Interviewer: The target is a helix-turn-helix transcriptional regulator from Neisseriaceae: MKINEKIKWIRERSGLSQEGMAEKLGLATSTYSKMEQGRINISLQRLEKIASILGMNTVDLLENGGHLVCLVSENNSSNYYGVSAELSAELERYKLMLQHKDELIEKQRELLEQQKRELAALNEIIALMKGRSS

The starting binder is a nanobody, numbered sequentially: QVQLVESGGGSAQPGGSLRLSCAVSGSISKIYNLGWFRQAPGKQRELVARIAVSNGLINYADSVKGRFTISRDNGWNTVYLQSNSLKPEDSAVYYCNVIVRLYGYPDLSEYWGQGTQVTVSS

Predicted complex (target, then binder):
């Protein structure tokens, strides 16, 4: 999900209007609306203010598909940092492994609960059969 | 998957109180937003209250400010809505809503409860 879409989505769930957001940011409502539409870029400084208003950490808004992008500068300074392609691939591999293991654990829990219910039902039948015989 | 189990709805007299509960379970890595929405017949679903989990920021609809209180259980993923000084205008189906990150999924996911009816006699 793109960051502008994520901001809109969370804003709607927070009961905040575009006008309300714009007011808190010191912007015209039309300017804020264009940010949500992806028609103008959102600076890191502005993103931090948006995150604070929405009650989120900036990192939670920036996180997308396992890549962490540390800085983007609007003033063309050289303070841009990124994660190497090798590190990004390794991180993605670990995320897929964790996802697979979580899915297996959840399926195992479901199977265990089903087996417990089946054993309880069988034990109840056995108890009824023994009660009749004694 | 994520399950939302709502309870506490029902009928009340004007000026009465109800406490709604929503228990959230599943393979959840992080919870971002916990909220209550409501929908009266013929109207759009509207926010009642929400908690931003990261910093505890709470938002209320203007129509319920001072009467309703949202809270959550620190030890369990349960969100509550204490609804005091109920009015006939509060009659609606109330929905629990959560925004979460699931284990192994890169994006945020949204879940809604099945809804619980609140009726305040006129």
């Amino acid at each position: 999900m793109k960051i502008n879409e994520k901001i809109k989505w969370i804003r709607e769930r927070s009961g905040l209007s575009q006008e309300g957001m714009a007011e808190k940011l010191g912007l015209a409502t039309s300017t804020y609306s264009k940010m949500e539409q992806g028609r103008i870029n959102i600076s890191l400084q502005r993103l931090e203010k948006i995150a604070s208003i929405l009650g989120m950490n900036t990192v939670d808004l920036l996180e997308n598909g396992g890549h962490l992008v540390c800085l983007v500068s609007e003033n063309n300074s050289s303070n841009y940092y990124g994660v190497s392609a090798e590190l990004s691939a390794e991180l993605e591999r670990y995320k897929l492994m964790l996802q697979h293991k979580d899915e297996l654990i959840e399926k195992q829990r479901e199977l265990l609960e089903q087996q417990k219910r089946e054993l309880a039902a069988l034990n109840e039948i056995i108890a009824l059969m023994k009660g009749r015989s004694s | 998957q994520v399950q939302l189990v709502e309870s506490g709805g029902g009928s009340a007299q004007p000026g009465g109180s109800l406490r709604l509960s929503c228990a959230v379970s599943g393979s959840i890595s992080k919870i971002y937003n916990l909220g209550w929405f409501r929908q009266a017949p013929g109207k759009q679903r509207e926010l009642v209250a929400r908690i931003a989990v990261s910093n505890g920021l709470i938002n209320y609809a203007d129509s319920v400010k001072g009467r309703f209180t949202i809270s959550r259980d620190n030890g369990w993923n349960t969100v509550y809505l204490q609804s005091n000084s109920l009015k006939p205008e509060d009659s609606a189906v109330y929905y629990c809503n959560v925004i979460v990150r699931l284990y192994g999924y890169p994006d945020l996911s949204e879940y809604w409860g099945q809804g619980t009816q609140v009726t305040v006699s006129s």

Designer: Every structure and binding outcome here is computed, not measured.

Interviewer: Does changing the binder's Tyr105 to Glu and Leu108 to Met weaken or strengthen association?

Designer: The prediction is that it strengthens it. In CDR3, Leu108 rested against the target's Trp9, whereas the longer, flexible methionine also reaches Lys6, Met56 and Asp60. Neither residue at 105 makes lasting contact, so Met108 is the likelier contributor. This variant becomes the current lead.

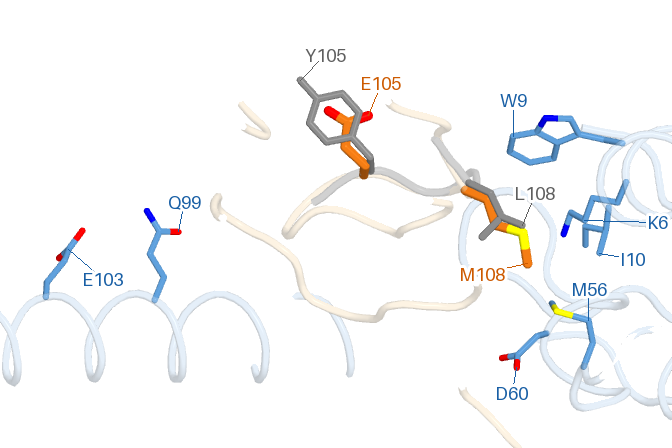
Leu108 to Met and Tyr105 to Glu are shown with target Lys6, Trp9, Met56 and Asp60, old side chains gray, new ones orange and target residues blue. In every panel, a dashed line is a polar contact in that particular model; the text follows the consensus of the predictions, so the two can differ.

Interviewer: Is the binder worse after Tyr32 to Thr and Ser109 to Arg?

Designer: Yes, it is predicted to bind worse. In CDR1, Tyr32 covered target Met56 and Asp60, but the shorter threonine reaches only Met56. The binder's Met108 also loses Asp60, while position 109 merely grazes Trp9 either way.

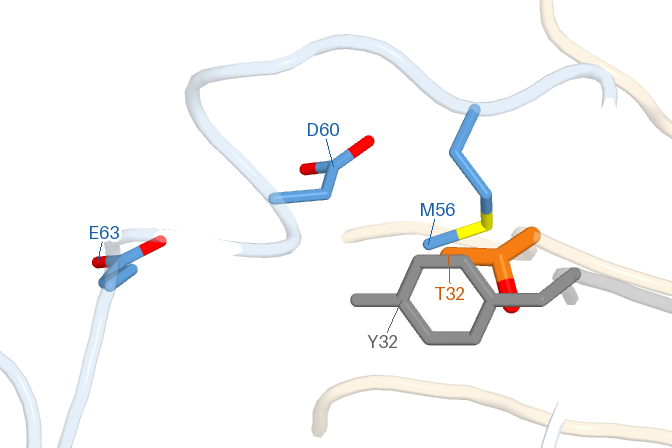
Tyr32 to Thr is shown with target Met56, Asp60 and Glu63.

Interviewer: Stronger or weaker with Asn33 to His and Leu57 to Ile?

Designer: Weaker, by prediction. His33 hydrogen-bonds to the target's Leu54 backbone, but the binder shifts, and its Arg50 and Ser54 lose their bonds to the target backbone. Position 57, in CDR2, stays peripheral. The histidine ring may be awkward to accommodate.

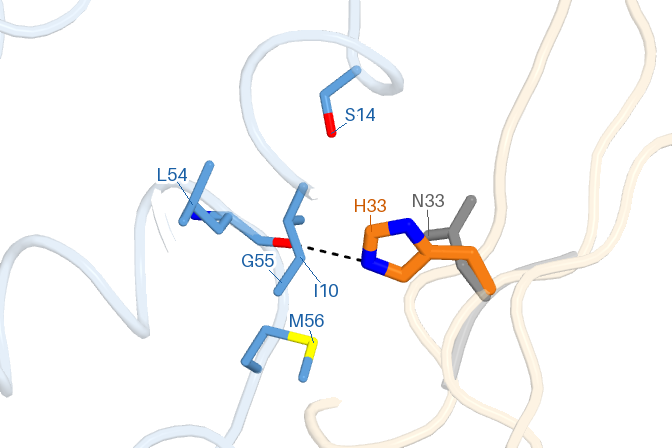
Asn33 to His is shown with target Ser14, Leu54, Gly55 and Met56.

Interviewer: What do Ser54 to Ala and Glu110 to Ala do to association?

Designer: They strengthen it in the model. Position 54 trades a hydrogen bond to target Gly55 for packing against Met56. Ala110 gives up a salt bridge to target Arg13 but lies against both it and Trp9. Small nonpolar groups may fit these surfaces more snugly. Both mutations carry forward.

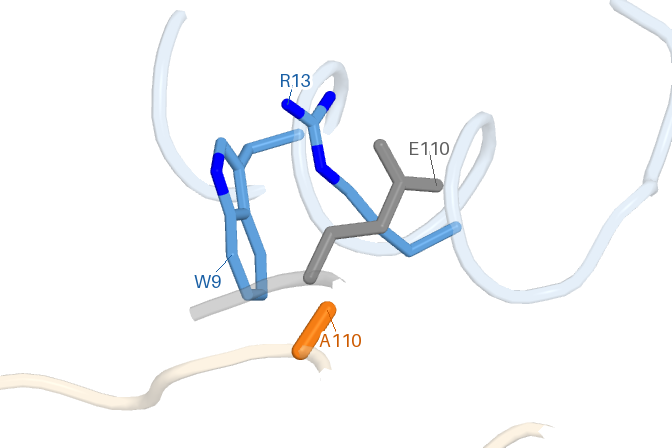
Glu110 to Ala is shown with target Trp9 and Arg13.

Interviewer: Does the binder fare worse with Ile99 to Lys and Asp107 to Arg?

Designer: Yes, far worse in the prediction, with no reliable placement on the target. Ile99 sat against target Trp9 and Arg13, while Asp107 only brushed Gly65. Added positive charge near Arg13 is a plausible cause.

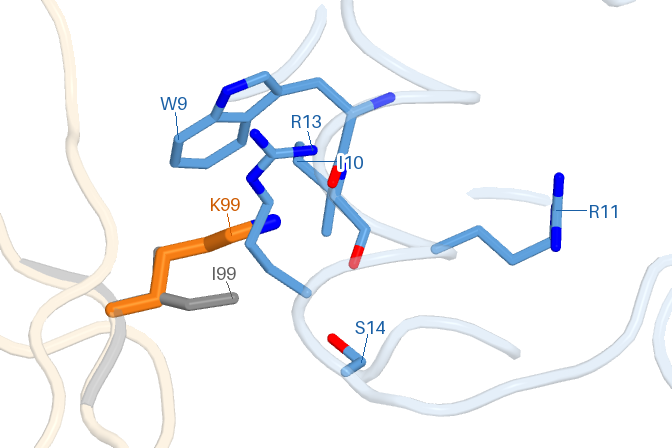
Ile99 to Lys is shown with target Trp9, Ile10, Arg13 and Ser14.

Interviewer: Which word fits Asp107 to Tyr with Met108 to Phe: stronger or weaker?

Designer: Predicted binding is weaker. Phe108 meets the same target residues as methionine, namely Trp9, Ile10, Met56 and Asp60, and Tyr107 only skims Asn64 and Gly65. The contacts don't explain the decline.

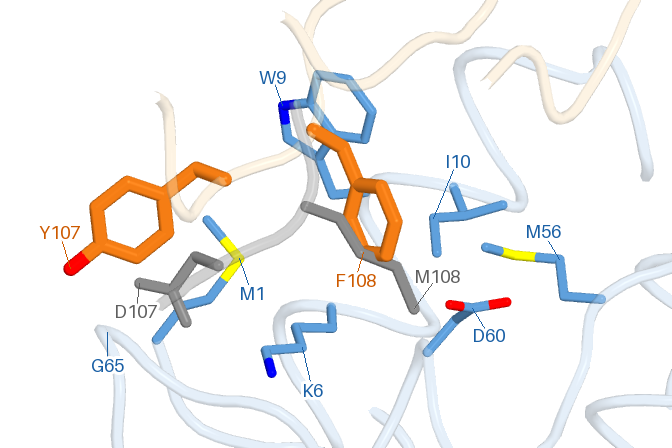
Met108 to Phe and Asp107 to Tyr are shown with target Trp9, Ile10, Met56 and Gly65.

Interviewer: Do Ile99 to Leu and Tyr103 to Arg weaken or strengthen association?

Designer: Neither, computationally. Leu99 keeps target Trp9 but loses Arg13, and Arg103 drops tyrosine's hydrogen bond to target Asp102. New contacts from the binder's Asn33 and Arg50 to target Ser14 may compensate. The current lead stays.

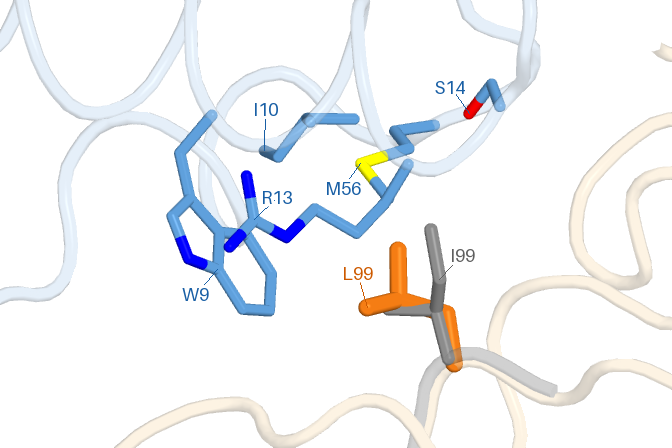
Ile99 to Leu is shown with target Trp9, Ile10, Arg13 and Ser14.

Interviewer: Is Asp107 to Pro with Met108 to Phe worse than the current lead?

Designer: Yes, it is expected to bind worse. Pro107 hardly meets the target, and Phe108 exchanges target Asp60 for Lys6. Methionine's flexibility may suit this site better than a rigid ring, but both phenylalanine variants also remove Asp107, which could matter instead.

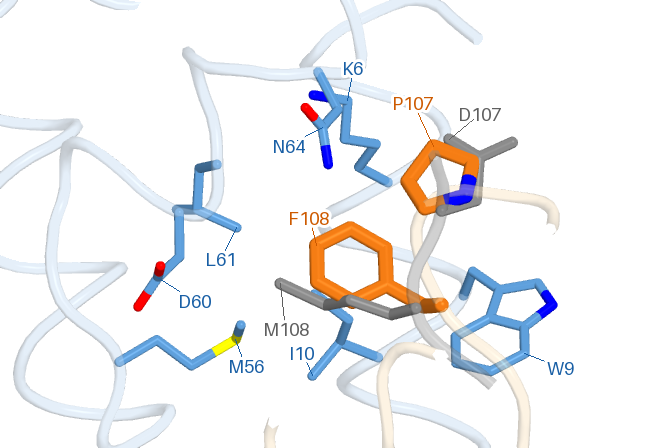
Met108 to Phe and Asp107 to Pro are shown with target Lys6, Trp9, Met56 and Asn64.

Interviewer: Stronger or weaker after Tyr32 to Phe and Ala52 to Gly?

Designer: Stronger, the model says. Phe32 still covers target Met56 and Asp60 without the hydroxyl. Gly52 loses alanine's packing on target Gly55, but the binder's Val53 and Ala54 now form backbone-to-backbone hydrogen bonds with that residue. Removing the methyl probably lets CDR2 settle closer. This becomes the current lead.

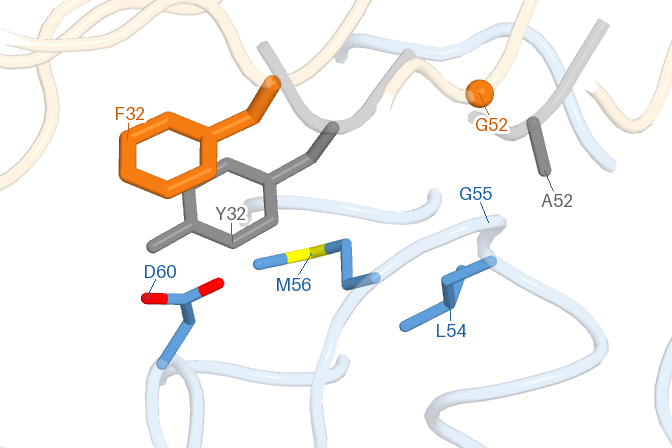
Tyr32 to Phe and Ala52 to Gly are shown with target Leu54, Gly55, Met56 and Asp60.

Interviewer: How do Gly52 to Ile and Leu57 to Met affect association?

Designer: They greatly weaken it in the prediction, leaving no dependable pose. Gly52 lay beside target Leu54 and Gly55, and Leu57 against Ile53. A branched side chain at 52 probably crowds the backbone pairing.

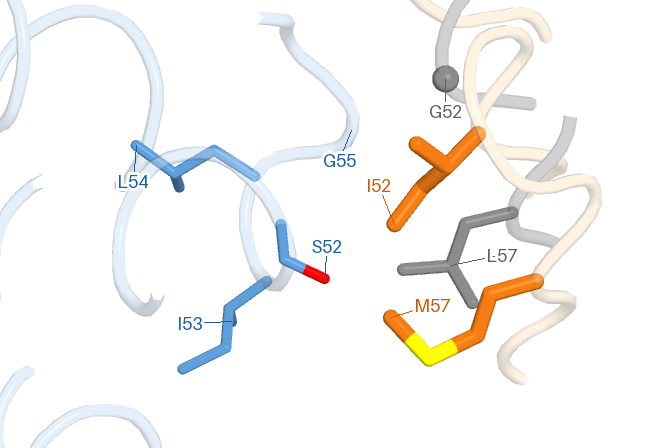
Gly52 to Ile and Leu57 to Met are shown with target Ser52, Ile53, Leu54 and Gly55.

Interviewer: Is the binder worse with Ser29 to Asn, Ile99 to Tyr and Tyr103 to Trp?

Designer: Yes, predicted binding is far worse, and its placement is uncertain. Ser29 had no stable contact, and Tyr103 leaned on target Asp102. Ile99 nestled among target Trp9, Ile10 and Arg13, where tyrosine may be too bulky.

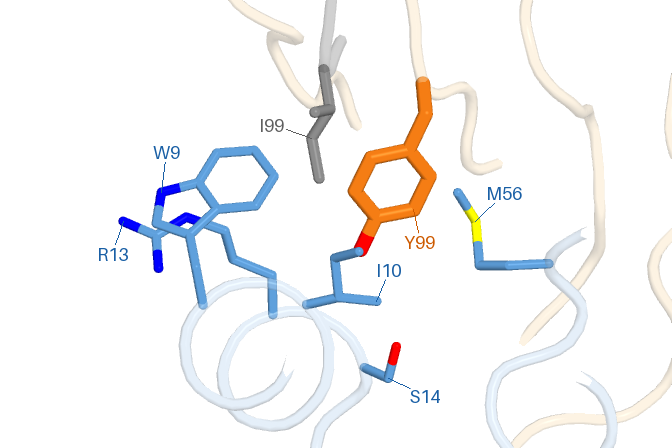
Ile99 to Tyr is shown with target Trp9, Ile10, Arg13 and Ser14.

Interviewer: Stronger or weaker for Asn33 to Phe with Ala54 to Ser?

Designer: Much weaker, as modelled. Phe33 replaces a hydrogen bond to target Ser14 with packing on Ile10 and Leu54 through Met56. Ser54 bonds to target Asp60 instead of Gly55. The binder shifts, and its framework residues Phe37 and Leu47 leave target Gly15. As with histidine, a ring at 33 may displace it.

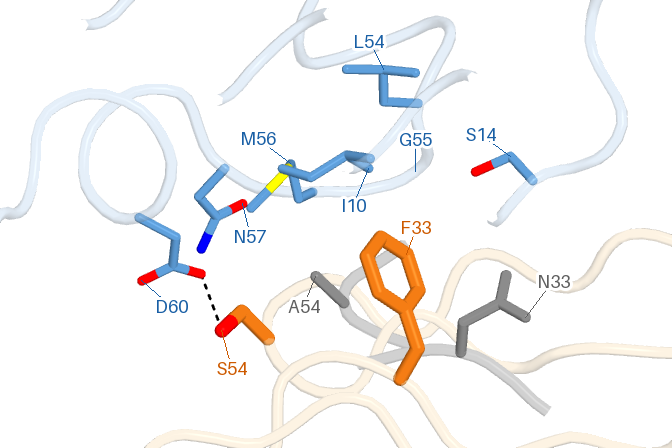
Asn33 to Phe and Ala54 to Ser are shown with target Ile10, Ser14, Gly55 and Asp60.

Interviewer: Do Asn97 to Tyr and Ser109 to Arg weaken or strengthen association?

Designer: They are predicted to weaken it. Asn97 brushed target Arg13, whereas tyrosine packs against Ser14, and Arg109 again only grazes Trp9. The contacts offer no clear cause, though both Arg109 variants fall behind.

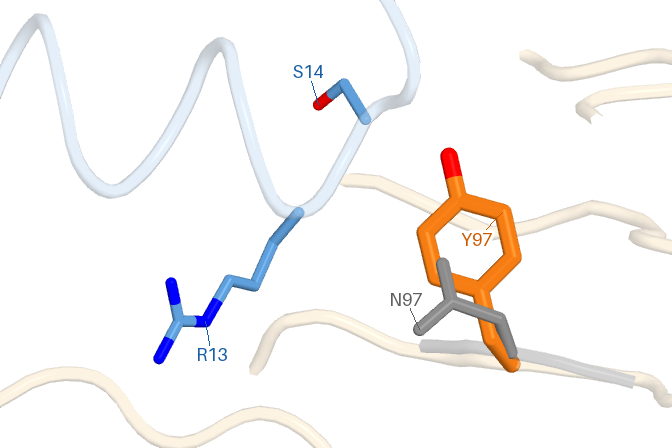
Asn97 to Tyr is shown with target Arg13 and Ser14.

Interviewer: Does the binder do worse with Gly52 to Leu and Ile99 to Val?

Designer: Yes, far worse computationally, with no trustworthy pose. Leucine probably obstructs the approach to target Gly55, and valine may underfill the space beside Trp9, Ile10 and Arg13. The two effects can't be separated.

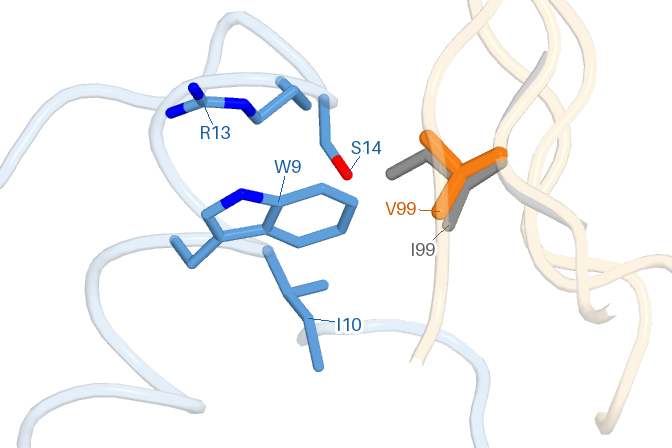
Ile99 to Val is shown with target Trp9, Ile10, Arg13 and Ser14.

Interviewer: And Gly52 to Pro with Asn55 to Ser: stronger or weaker?

Designer: Weaker in the prediction. Pro52 presses on target Gly55, and the binder's Val53 loses its backbone bond there. The shorter Ser55 also lacks asparagine's hydrogen bond to the target's Ser52 backbone. Both losses plausibly loosen CDR2.

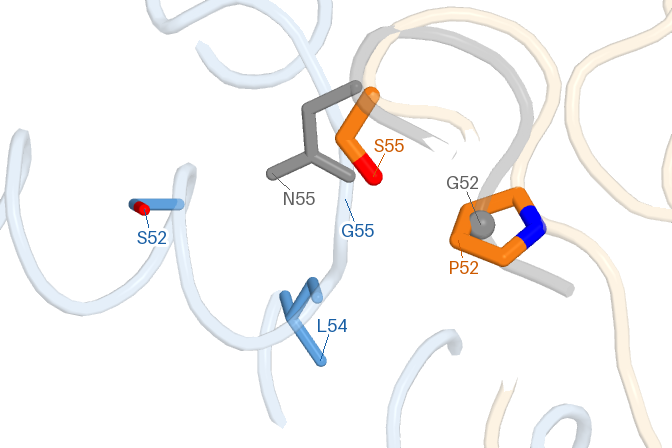
Gly52 to Pro and Asn55 to Ser are shown with target Ser52, Leu54 and Gly55.

Interviewer: What happens to association with Asn33 to Ile, Leu57 to Val and Val100 to Ala?

Designer: The model has it strengthening. Ile33 exchanges the hydrogen bond to target Ser14 for packing on Ser14 and Met56, perhaps filling the space without a ring's bulk. Val57 loosens its contact with target Ile53, and position 100 still makes no lasting contact. The binder's Asp107 gains a bond to the target's Gly65 backbone. All three mutations carry forward, with the credit unresolved.

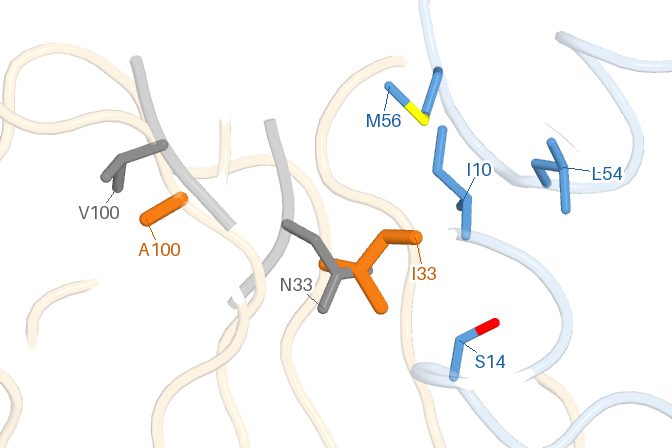
Asn33 to Ile and Val100 to Ala are shown with target Ile10, Ser14, Leu54 and Met56.

Interviewer: Is the binder worse after Lys30 to Ser and Gly52 to Ser?

Designer: Yes, it is predicted to bind far worse. Ser30 cannot replace lysine's salt bridge to target Asp60, and Ser52 puts a side chain back against Gly55. The binder's Ile33 and Phe37 also lose target Ser14. Either mutation could be responsible.

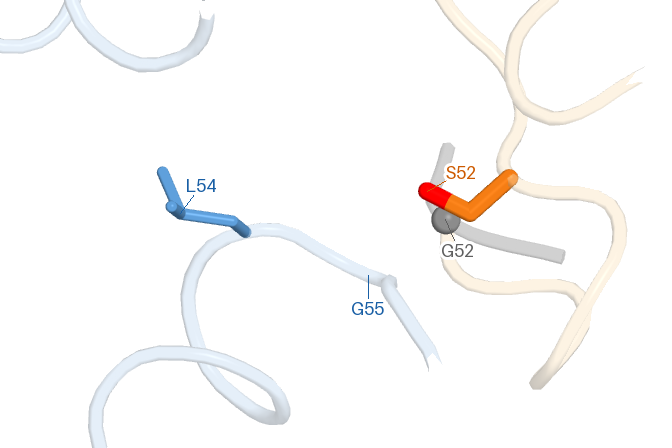
Gly52 to Ser is shown with target Leu54 and Gly55.

Interviewer: Which design comes out best overall?

Designer: The variant that introduces Ile33, Val57 and Ala100, predicted to bind far better than the start: QVQLVESGGGSAQPGGSLRLSCAVSGSISKIFILGWFRQAPGKQRELVARIGVANGVINYADSVKGRFTISRDNGWNTVYLQSNSLKPEDSAVYYCNVIARLYGEPDMSAYWGQGTQVTVSS

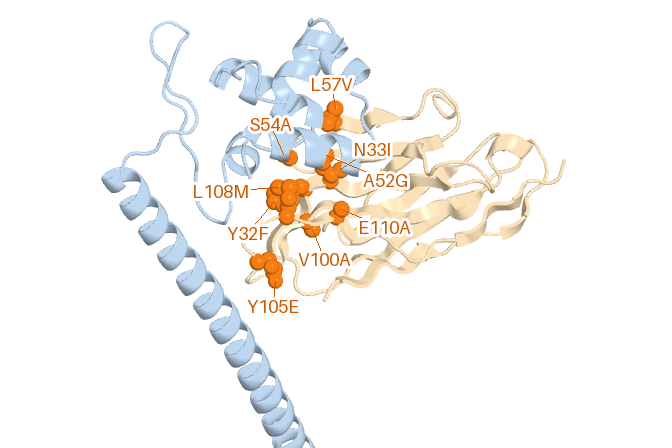
The final complex has the target in pale blue, the binder in pale orange and side chains differing from the start as orange spheres.

Interviewer: What does this target want from a binder?

Designer: The predictions favor nonpolar cover for the target's Trp9, Ile10, Arg13, Ser14 and Met56. On the binder, that means isoleucine or leucine at 99, flexible methionine at 108, an aromatic at 32, isoleucine at 33, and alanines at 54 and 110.

They also favor glycine at binder position 52, apparently letting CDR2 pair with the target's Gly55 backbone, with Arg50 and Asn55 bonding nearby. The binder's Lys30 and Arg101 form salt bridges to target Asp60 and Glu63, while its Phe37 and Leu47 cover Gly15.

They disfavor anything larger than alanine at 52, rings at 33, lysine or tyrosine at 99, arginine at 109, and losing Lys30. Since every variant combines mutations, each preference is an inference.